Scientist: The target is a DUF1934 domain-containing protein from Bacillota: MRKDVQVSVLGILNAGGGPEAILTRTTGICSPQGGGCQVSYWELDEHGNVTDNRLFLSQTEIRLDRSGAISGSFRFMPGERTKALYRTPFGEIGFLAETESCTMEADGNGLEARLEYRLYEGGRLFSQNILSVRIKEDGMAGPVLDHTTRRNHI

The starting nanobody, numbered sequentially along its chain, is: QVQLVESGGGLVQAGGSLRLSCAASGRINGMLARGWFRQAPGKERDIVAAIFNSDGRIYYADSVKGRFTISRDNAKNTVYLQMNSLKPEDTAVYYCNAIGLGSGGFSYDESWGQGTQVTVSS

The predicted pose of the binder on its target:
């Protein structure tokens, strides 16, 4: 069953200049899916362009599909190196993601996932990354009754 | 969060040359590629050239191959566009663009300069 949720994504990126953090808080939709939860949410860039995110959270893997001006898919599995391809306005960029840890904990109030990984581009370490995701069920989440407006649009 | 400042535009006769510069500042970590776009009056913004940070791979639009050269100076965080054998059809506002991964690789970071006018007269 689809549920309206509060989505908090804290990303910490270190690409050689020290860690930089970006917090995204928005609303999204959480749907149960094969052994985990798929969370859909939207981000706005500084120019007002929308990026659609689909994040699959489970005990054993995390997947991210992004669609927007830059599009791509990542799959994170502990102990694995996985390939990703980003499509950009300048062409395609390949990454190799090395997952150091991937955890997910659920309680009565929501879901928290934590991911630590490294990205390699062109055979070189591009970045060290930490991702923390908190999903909190909106307190009055119920069936969507024939609505044409999605909550993650505001 | 990357700020881009272009310079080097101006008026030039057909067959002449100009060199554009684009200096980057701010959050320059995580940049993947930088490049040049241009927009002629009444037209959409089109890619001209790009250079990728990791391997130095270069892209040129067909209309500028052999005439334009993109290069970089990593110590100055600057990319250049050397424009030779200019034609009136190259008249446009030229924009610098940078792209990169944002936090955790889940956000994108795209930045544009304010643009510099290039006018090529007959």
């Amino acid at each position: 069953m689809r549920k309206d949720v509060q989505v908090s994504v804290l990303g910490i990126l270190n690409a050689g200049g020290g860690p930089e953090a970006i917090l995204t808080r928005t609303t999204g939709i959480c749907s149960p899916q094969g052994g985990g939860c798929q969370v859909s949410y939207w981000e706005l860039d500084e120019h007002g362009n929308v990026t659609d995110n689909r994040l699959f959270l489970s005990q054993t893997e995390i997947r991210l599909d992004r669609s927007g001006a830059i599009s791509g898919s990542f799959r994170f599995m502990p102990g694995e190196r996985t390939k990703a391809l980003y499509r950009t306005p300048f062409g395609e960029i390949g990454f190799l993601a090395e997952t150091e840890s991937c955890t997910m904990e659920a309680d009565g109030n929501g879901l928290e996932a934590r991911l630590e990984y490294r990205l390699y581009e062109g055979g070189r370490l591009f970045s060290q990354n930490i991702l923390s995701v908190r999903i909190k069920e909106d307190g009055m989440a119920g069936p969507v009754l024939d609505h044409t407006t999605r909550r993650n649009h505001i | 969060q990357v700020q881009l400042v272009e310079s080097g535009g101006g008026l030039v006769q057909a067959g002449g040359s100009l060199r554009l510069s684009c200096a980057a500042s701010g959050r320059i970590n995580g940049m993947l590629a930088r490049g040049w776009f241009r927009q002629a009056p009444g037209k959409e913004r089109d890619i001209v050239a790009a250079i990728f940070n990791s391997d130095g791979r270069i892209y040129y639009a067909d209309s500028v191959k052999g005439r334009f050269t993109i290069s970089r100076d990593n110590a100055k965080n600057t990319v250049y566009l050397q424009m030779n054998s200019l034609k009136p059809e190259d008249t446009a506002v030229y924009y610098c663009n940078a792209i990169g991964l944002g936090s955790g690789g889940f956000s994108y970071d795209e930045s544009w300069g304010q643009g510099t006018q290039v006018t090529v007269s007959s």

How does it sit?

Colleague: Every structure and outcome here is computed, not measured. The binder's A33, F37, I47, A50, F52, N97 and I99 surround the target's loop residue F90. CDR3 lies across the target's strands, and CDR1's R27 forms a salt bridge with target E20.

Scientist: Take the binder mutations R34V and F106G. R34 grazes target F90, while CDR3's F106 rests against target L64, F76 and L131. Good or bad for predicted binding?

Colleague: Neither, so the start remains the incumbent. G106 gives up the ring's contacts but adds a backbone hydrogen bond to target Y86, which may compensate. V34 still only brushes F90.

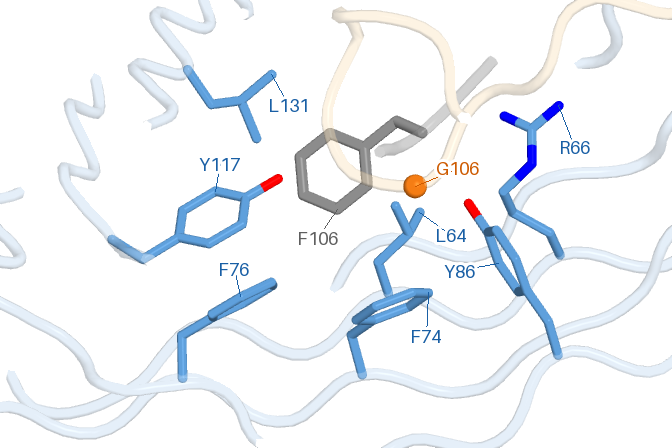
F106G near target L64, R66 and Y86, with the old side chain gray, the new orange and target residues blue. These views use one predicted model apiece and draw its polar contacts as dashes; a bond that most other predictions lack is treated as absent in the text.

Scientist: CDR2's F52 lies against target F90 and I93, and CDR3's S103 against target G11 and I22. Rate F52D with S103N: helps, hurts, or neutral?

Colleague: It hurts predicted binding badly, and the variant has no reliable placement. Putting a charge against hydrophobic residues is plausibly costly, though either mutation could be responsible.

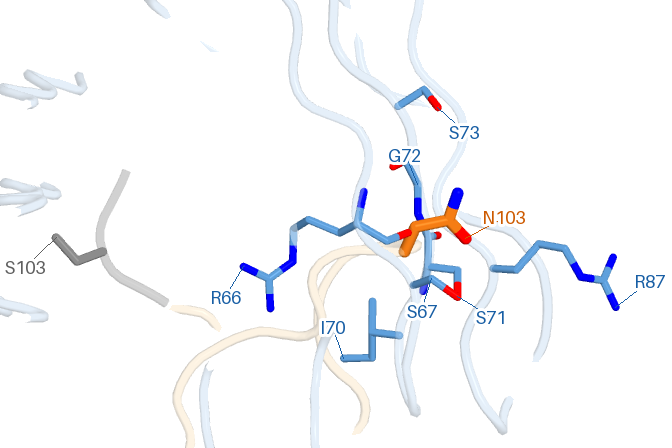
S103N, laid onto the earlier design's pose, with target R66, I70 and S71.

Scientist: Is S103G with D109R an upgrade? S103 meets target G11 and I22, and CDR3's D109 has no lasting contact.

Colleague: Yes, a predicted upgrade, and the new incumbent. R109 forms a salt bridge with target E20, while G103 skims the strands. Charge pairing and relieved crowding could both contribute.

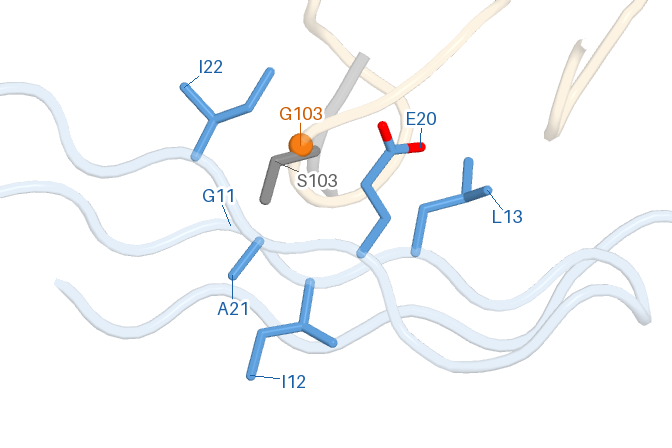
S103G beside target G11, E20 and I22.

Scientist: CDR1's N29 now hydrogen-bonds to target E20, and CDR3's G102 lightly touches target L13 and I22. Do N29D and G102V sacrifice binding strength?

Colleague: No, predicted strength improves, and both carry forward. D29 sits against target A15 and G17, and V102 against I22. That added hydrophobic contact is a plausible reason, but neither mutation is isolated.

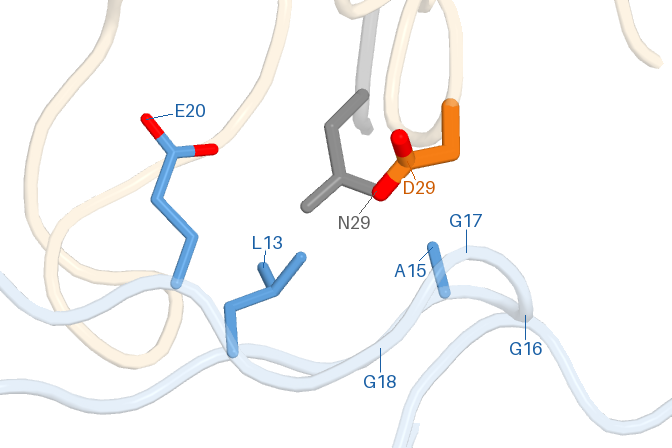
N29D with target A15, G17 and E20.

Scientist: CDR1's A33 touches target F90. Does A33V render the binder less effective?

Colleague: No, it is predicted to be more effective and becomes the incumbent. Valine probably fills the space beside F90 more snugly. Binder I47 also reaches target P89, and binder E110 gains a backbone hydrogen bond to target H47.

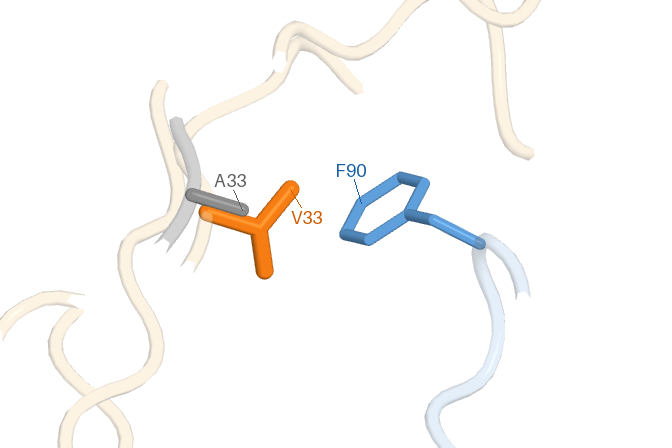
A33V beside target F90.

Scientist: The binder's V102 leans on target I22. Is V102L good or bad?

Colleague: Bad for predicted binding, so valine stays. Leucine touches both target E20 and I22, and these contacts don't explain the decline.

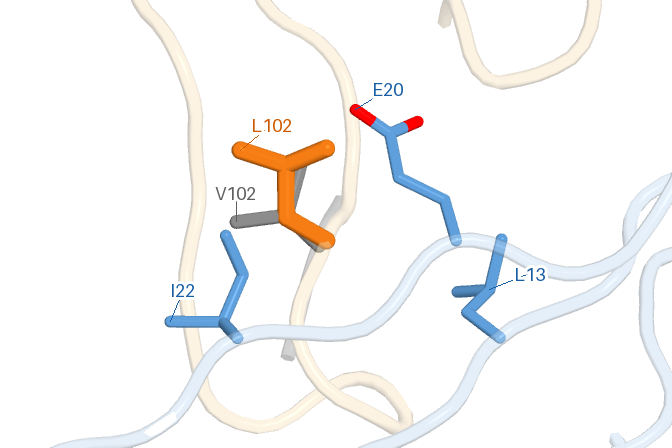
V102L with target L13, E20 and I22.

Scientist: Binder F106 nestles among target L55, L64, F76, L115 and L131, and binder Y108 meets target I70. How do you rate F106I with Y108W?

Colleague: Neutral in the predictions, leaving the incumbent unchanged. I106 contacts target L64, F74 and L131, while W108 spreads over R66, I70 and S71. Both remain hydrophobic, which may explain the tolerance.

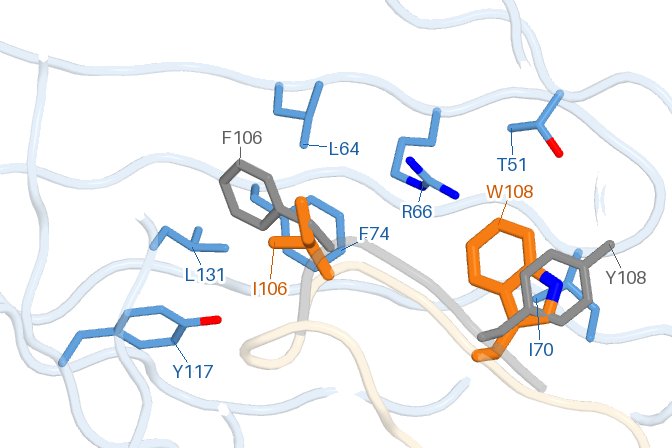
F106I and Y108W among target L64, R66, I70 and F74.

Scientist: CDR1's G30 brushes target A15 and F126, and V102 still meets I22. Is G30N with V102L an upgrade?

Colleague: No, a predicted downgrade. N30 makes only glancing contacts, and binder R109 loses its salt bridge. V102L is unfavorable alone, so G30N need not be to blame.

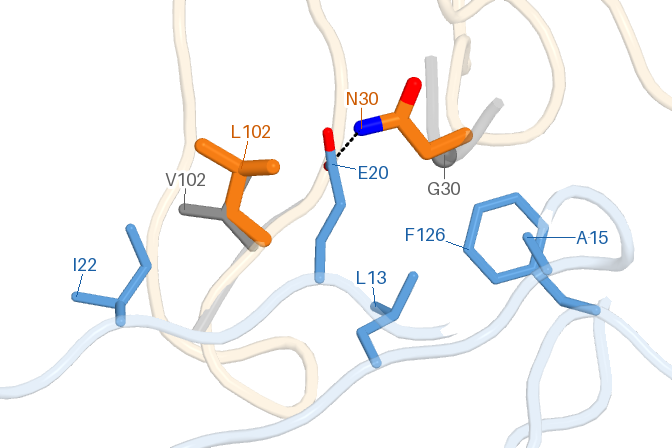
V102L and G30N near target A15, E20, I22 and F126.

Scientist: CDR3's L101 contacts target Y86, F95 and F126, and F106 occupies its hydrophobic patch around target L64. Do L101M and F106G sacrifice strength?

Colleague: No, predicted strength rises, making this the incumbent. M101 keeps those neighbors and reaches target L13 and L119. The backbones of binder G106 and S107 hydrogen-bond to Y86, although binder R27 loses its salt bridge. Flexible methionine may fit better while glycine lets the loop settle. F106G's earlier neutral pairing hints at methionine's contribution without proving it.

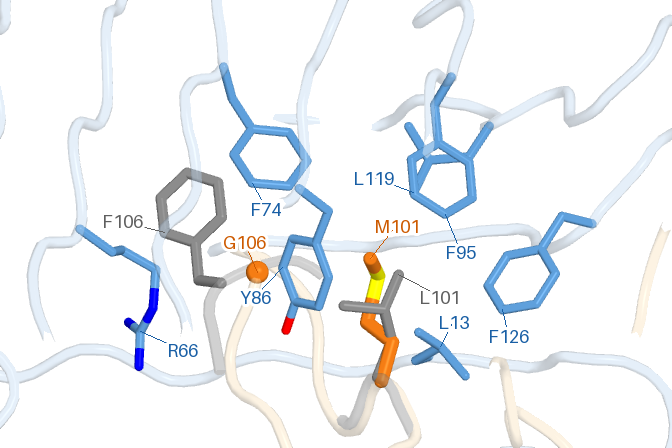
L101M and F106G with target L13, Y86, F95 and L119.

Scientist: Binder F52 covers target F90, G91 and I93, and G106's backbone bonds to target R66 and Y86. Do F52V and G106F make the binder less effective?

Colleague: Yes, far less effective by prediction. V52 retains only I93, and binder I99 slips off F90. F106 regains hydrophobic contacts but loses the Y86 bond. Earlier incumbents accommodate F106, so I suspect F52V more.

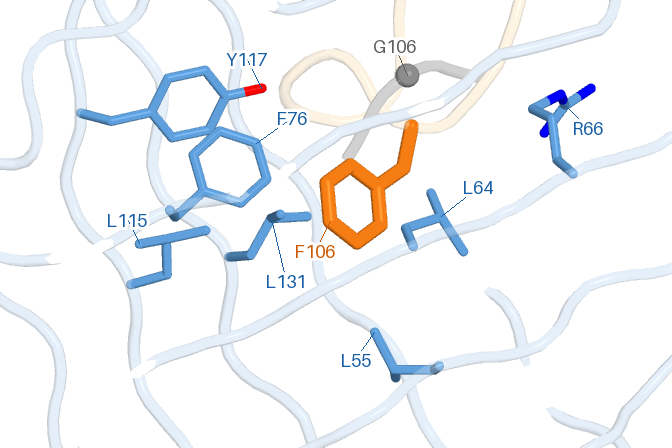
G106F among target L55, L64, F76 and L131.

Scientist: CDR3's G105 only grazes target L64, R66, Y117 and L131. Good or bad: G105N?

Colleague: Neither, as modelled, so glycine stays. N105 makes a backbone hydrogen bond to R66, suggesting there is room for asparagine but little use for its side chain.

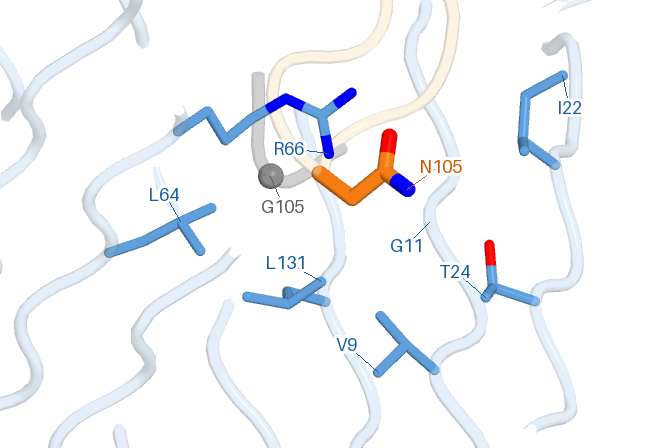
G105N near target L64, R66 and L131.

Scientist: CDR2's R57 hydrogen-bonds to target E92's backbone, and CDR3's I99 touches target I70, T88 and F90. Your rating for R57I with I99N?

Colleague: It hurts predicted binding greatly. I57 holds no steady contact, and N99 keeps only T88. Isoleucine cannot supply arginine's hydrogen bond, and polar asparagine probably suits that hydrophobic spot poorly. Either loss could dominate.

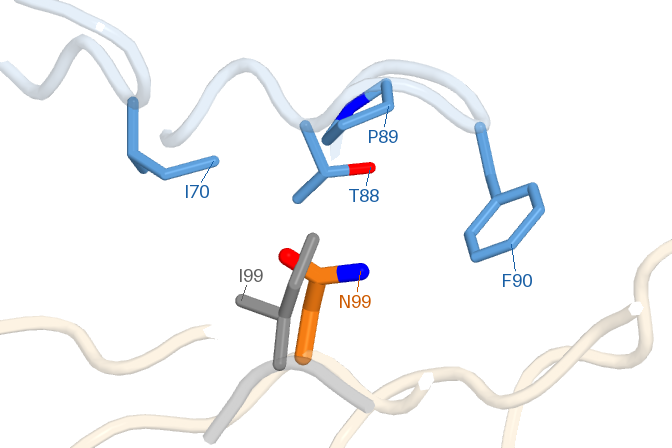
I99N beside target I70, T88 and F90.

Scientist: Binder V102 touches target E20 and I22, while G105 skims the strands around target R66. Is V102Y with G105D an upgrade?

Colleague: No, a predicted sidegrade, and it isn't kept. Y102 adds a hydrogen bond to target H153. D105 forms a salt bridge with target R151 but approaches the negative E43, so attraction and repulsion may cancel.

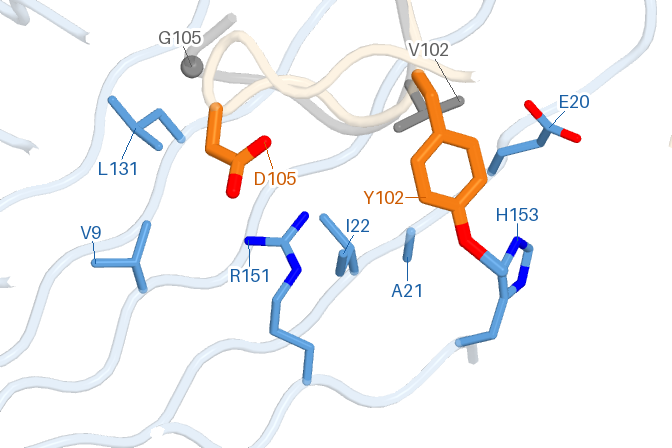
G105D and V102Y with target E20, I22, R151 and H153.

Scientist: With binder F52 against target F90, G91 and I93, and R57 bonded to target E92, do F52V and R57L sacrifice strength?

Colleague: Yes, a great deal of predicted strength. V52 again keeps only I93, L57 scarcely reaches F90, and binder F37 and I99 lose F90. The enclosure around that ring seems to loosen. Every variant replacing F52 or R57 fares far worse, though each carries another mutation.

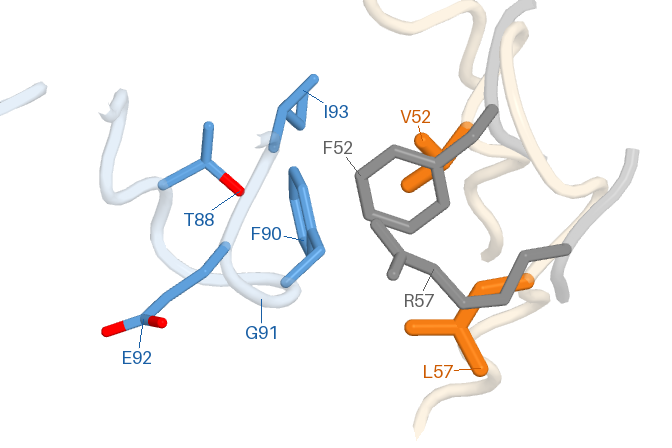
F52V and R57L near target F90, E92 and I93.

Scientist: In CDR1, D29 meets target A15 and G17, and L32 meets target Y86, I93, F95 and F126. Do D29K and L32Q leave the binder less effective?

Colleague: Yes, less effective in the predictions. K29 shifts to target G16 and G17, and Q32 loses Y86 and F95. Polar glutamine probably suits this aromatic patch less well, but the charge reversal could also matter.

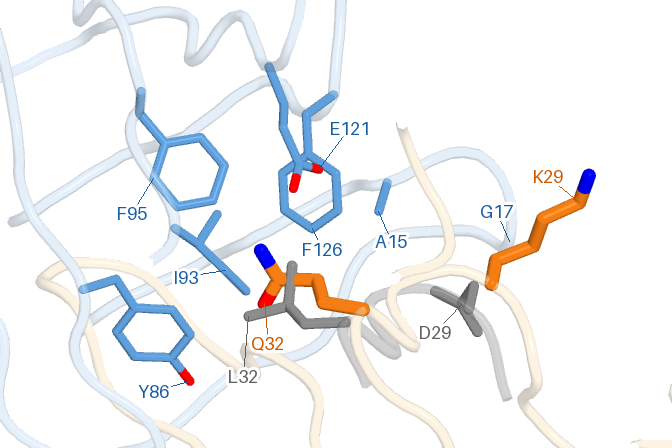
L32Q and D29K with target A15, G17, Y86 and F95.

Scientist: Binder G103 lightly touches target G11, I12, L13, E20, I22 and N129. Is G103V good or bad?

Colleague: Bad for expected binding, so glycine stays. V103 presses against G11, while binder G106 and S107 lose their backbone bonds to target Y86. The added bulk likely displaces the loop.

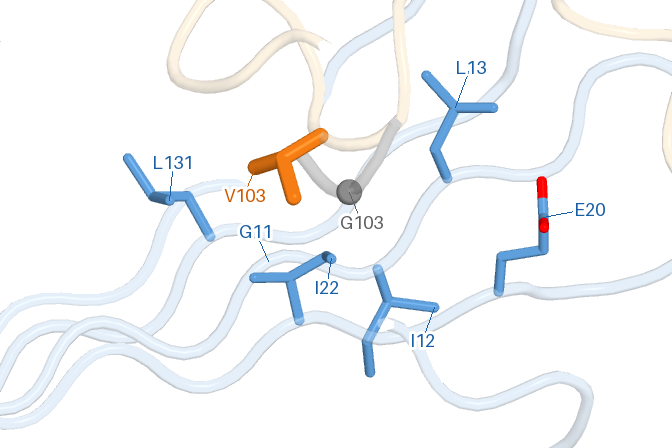
G103V beside target G11, L13 and I22.

Scientist: Which design comes out best?

Colleague: The one carrying N29D, A33V, L101M, G102V, S103G, F106G and D109R. It is predicted to bind far better than the start, with a confidently modelled interface: QVQLVESGGGLVQAGGSLRLSCAASGRIDGMLVRGWFRQAPGKERDIVAAIFNSDGRIYYADSVKGRFTISRDNAKNTVYLQMNSLKPEDTAVYYCNAIGMVGGGGSYRESWGQGTQVTVSS

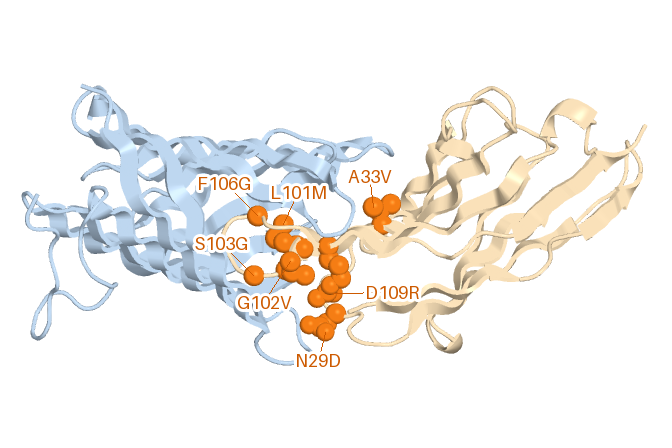
The final complex, with the target pale blue, the binder pale orange and side chains differing from the start as orange spheres.

Scientist: So what does this target want?

Colleague: The predictions favor a snug hydrophobic enclosure for target F90, built from binder V33, F37, I47, F52 and I99, with R57 bonding to the nearby backbone. A33V is the only gain traced to a single mutation. They also favor nonpolar L32 and M101 against target Y86, F95 and F126, valine at binder 102 against target I22, and a positive R109 facing target E20.

In CDR3, glycine is preferred at 103, while 105 tolerates polar residues and 106 can trade hydrophobic bulk for backbone hydrogen bonding. The predictions disfavor leucine at 102 and valine at 103. On the weaker evidence of paired mutations, they also argue against shrinking F52, removing R57, or putting polar side chains at 32, 52 or 99.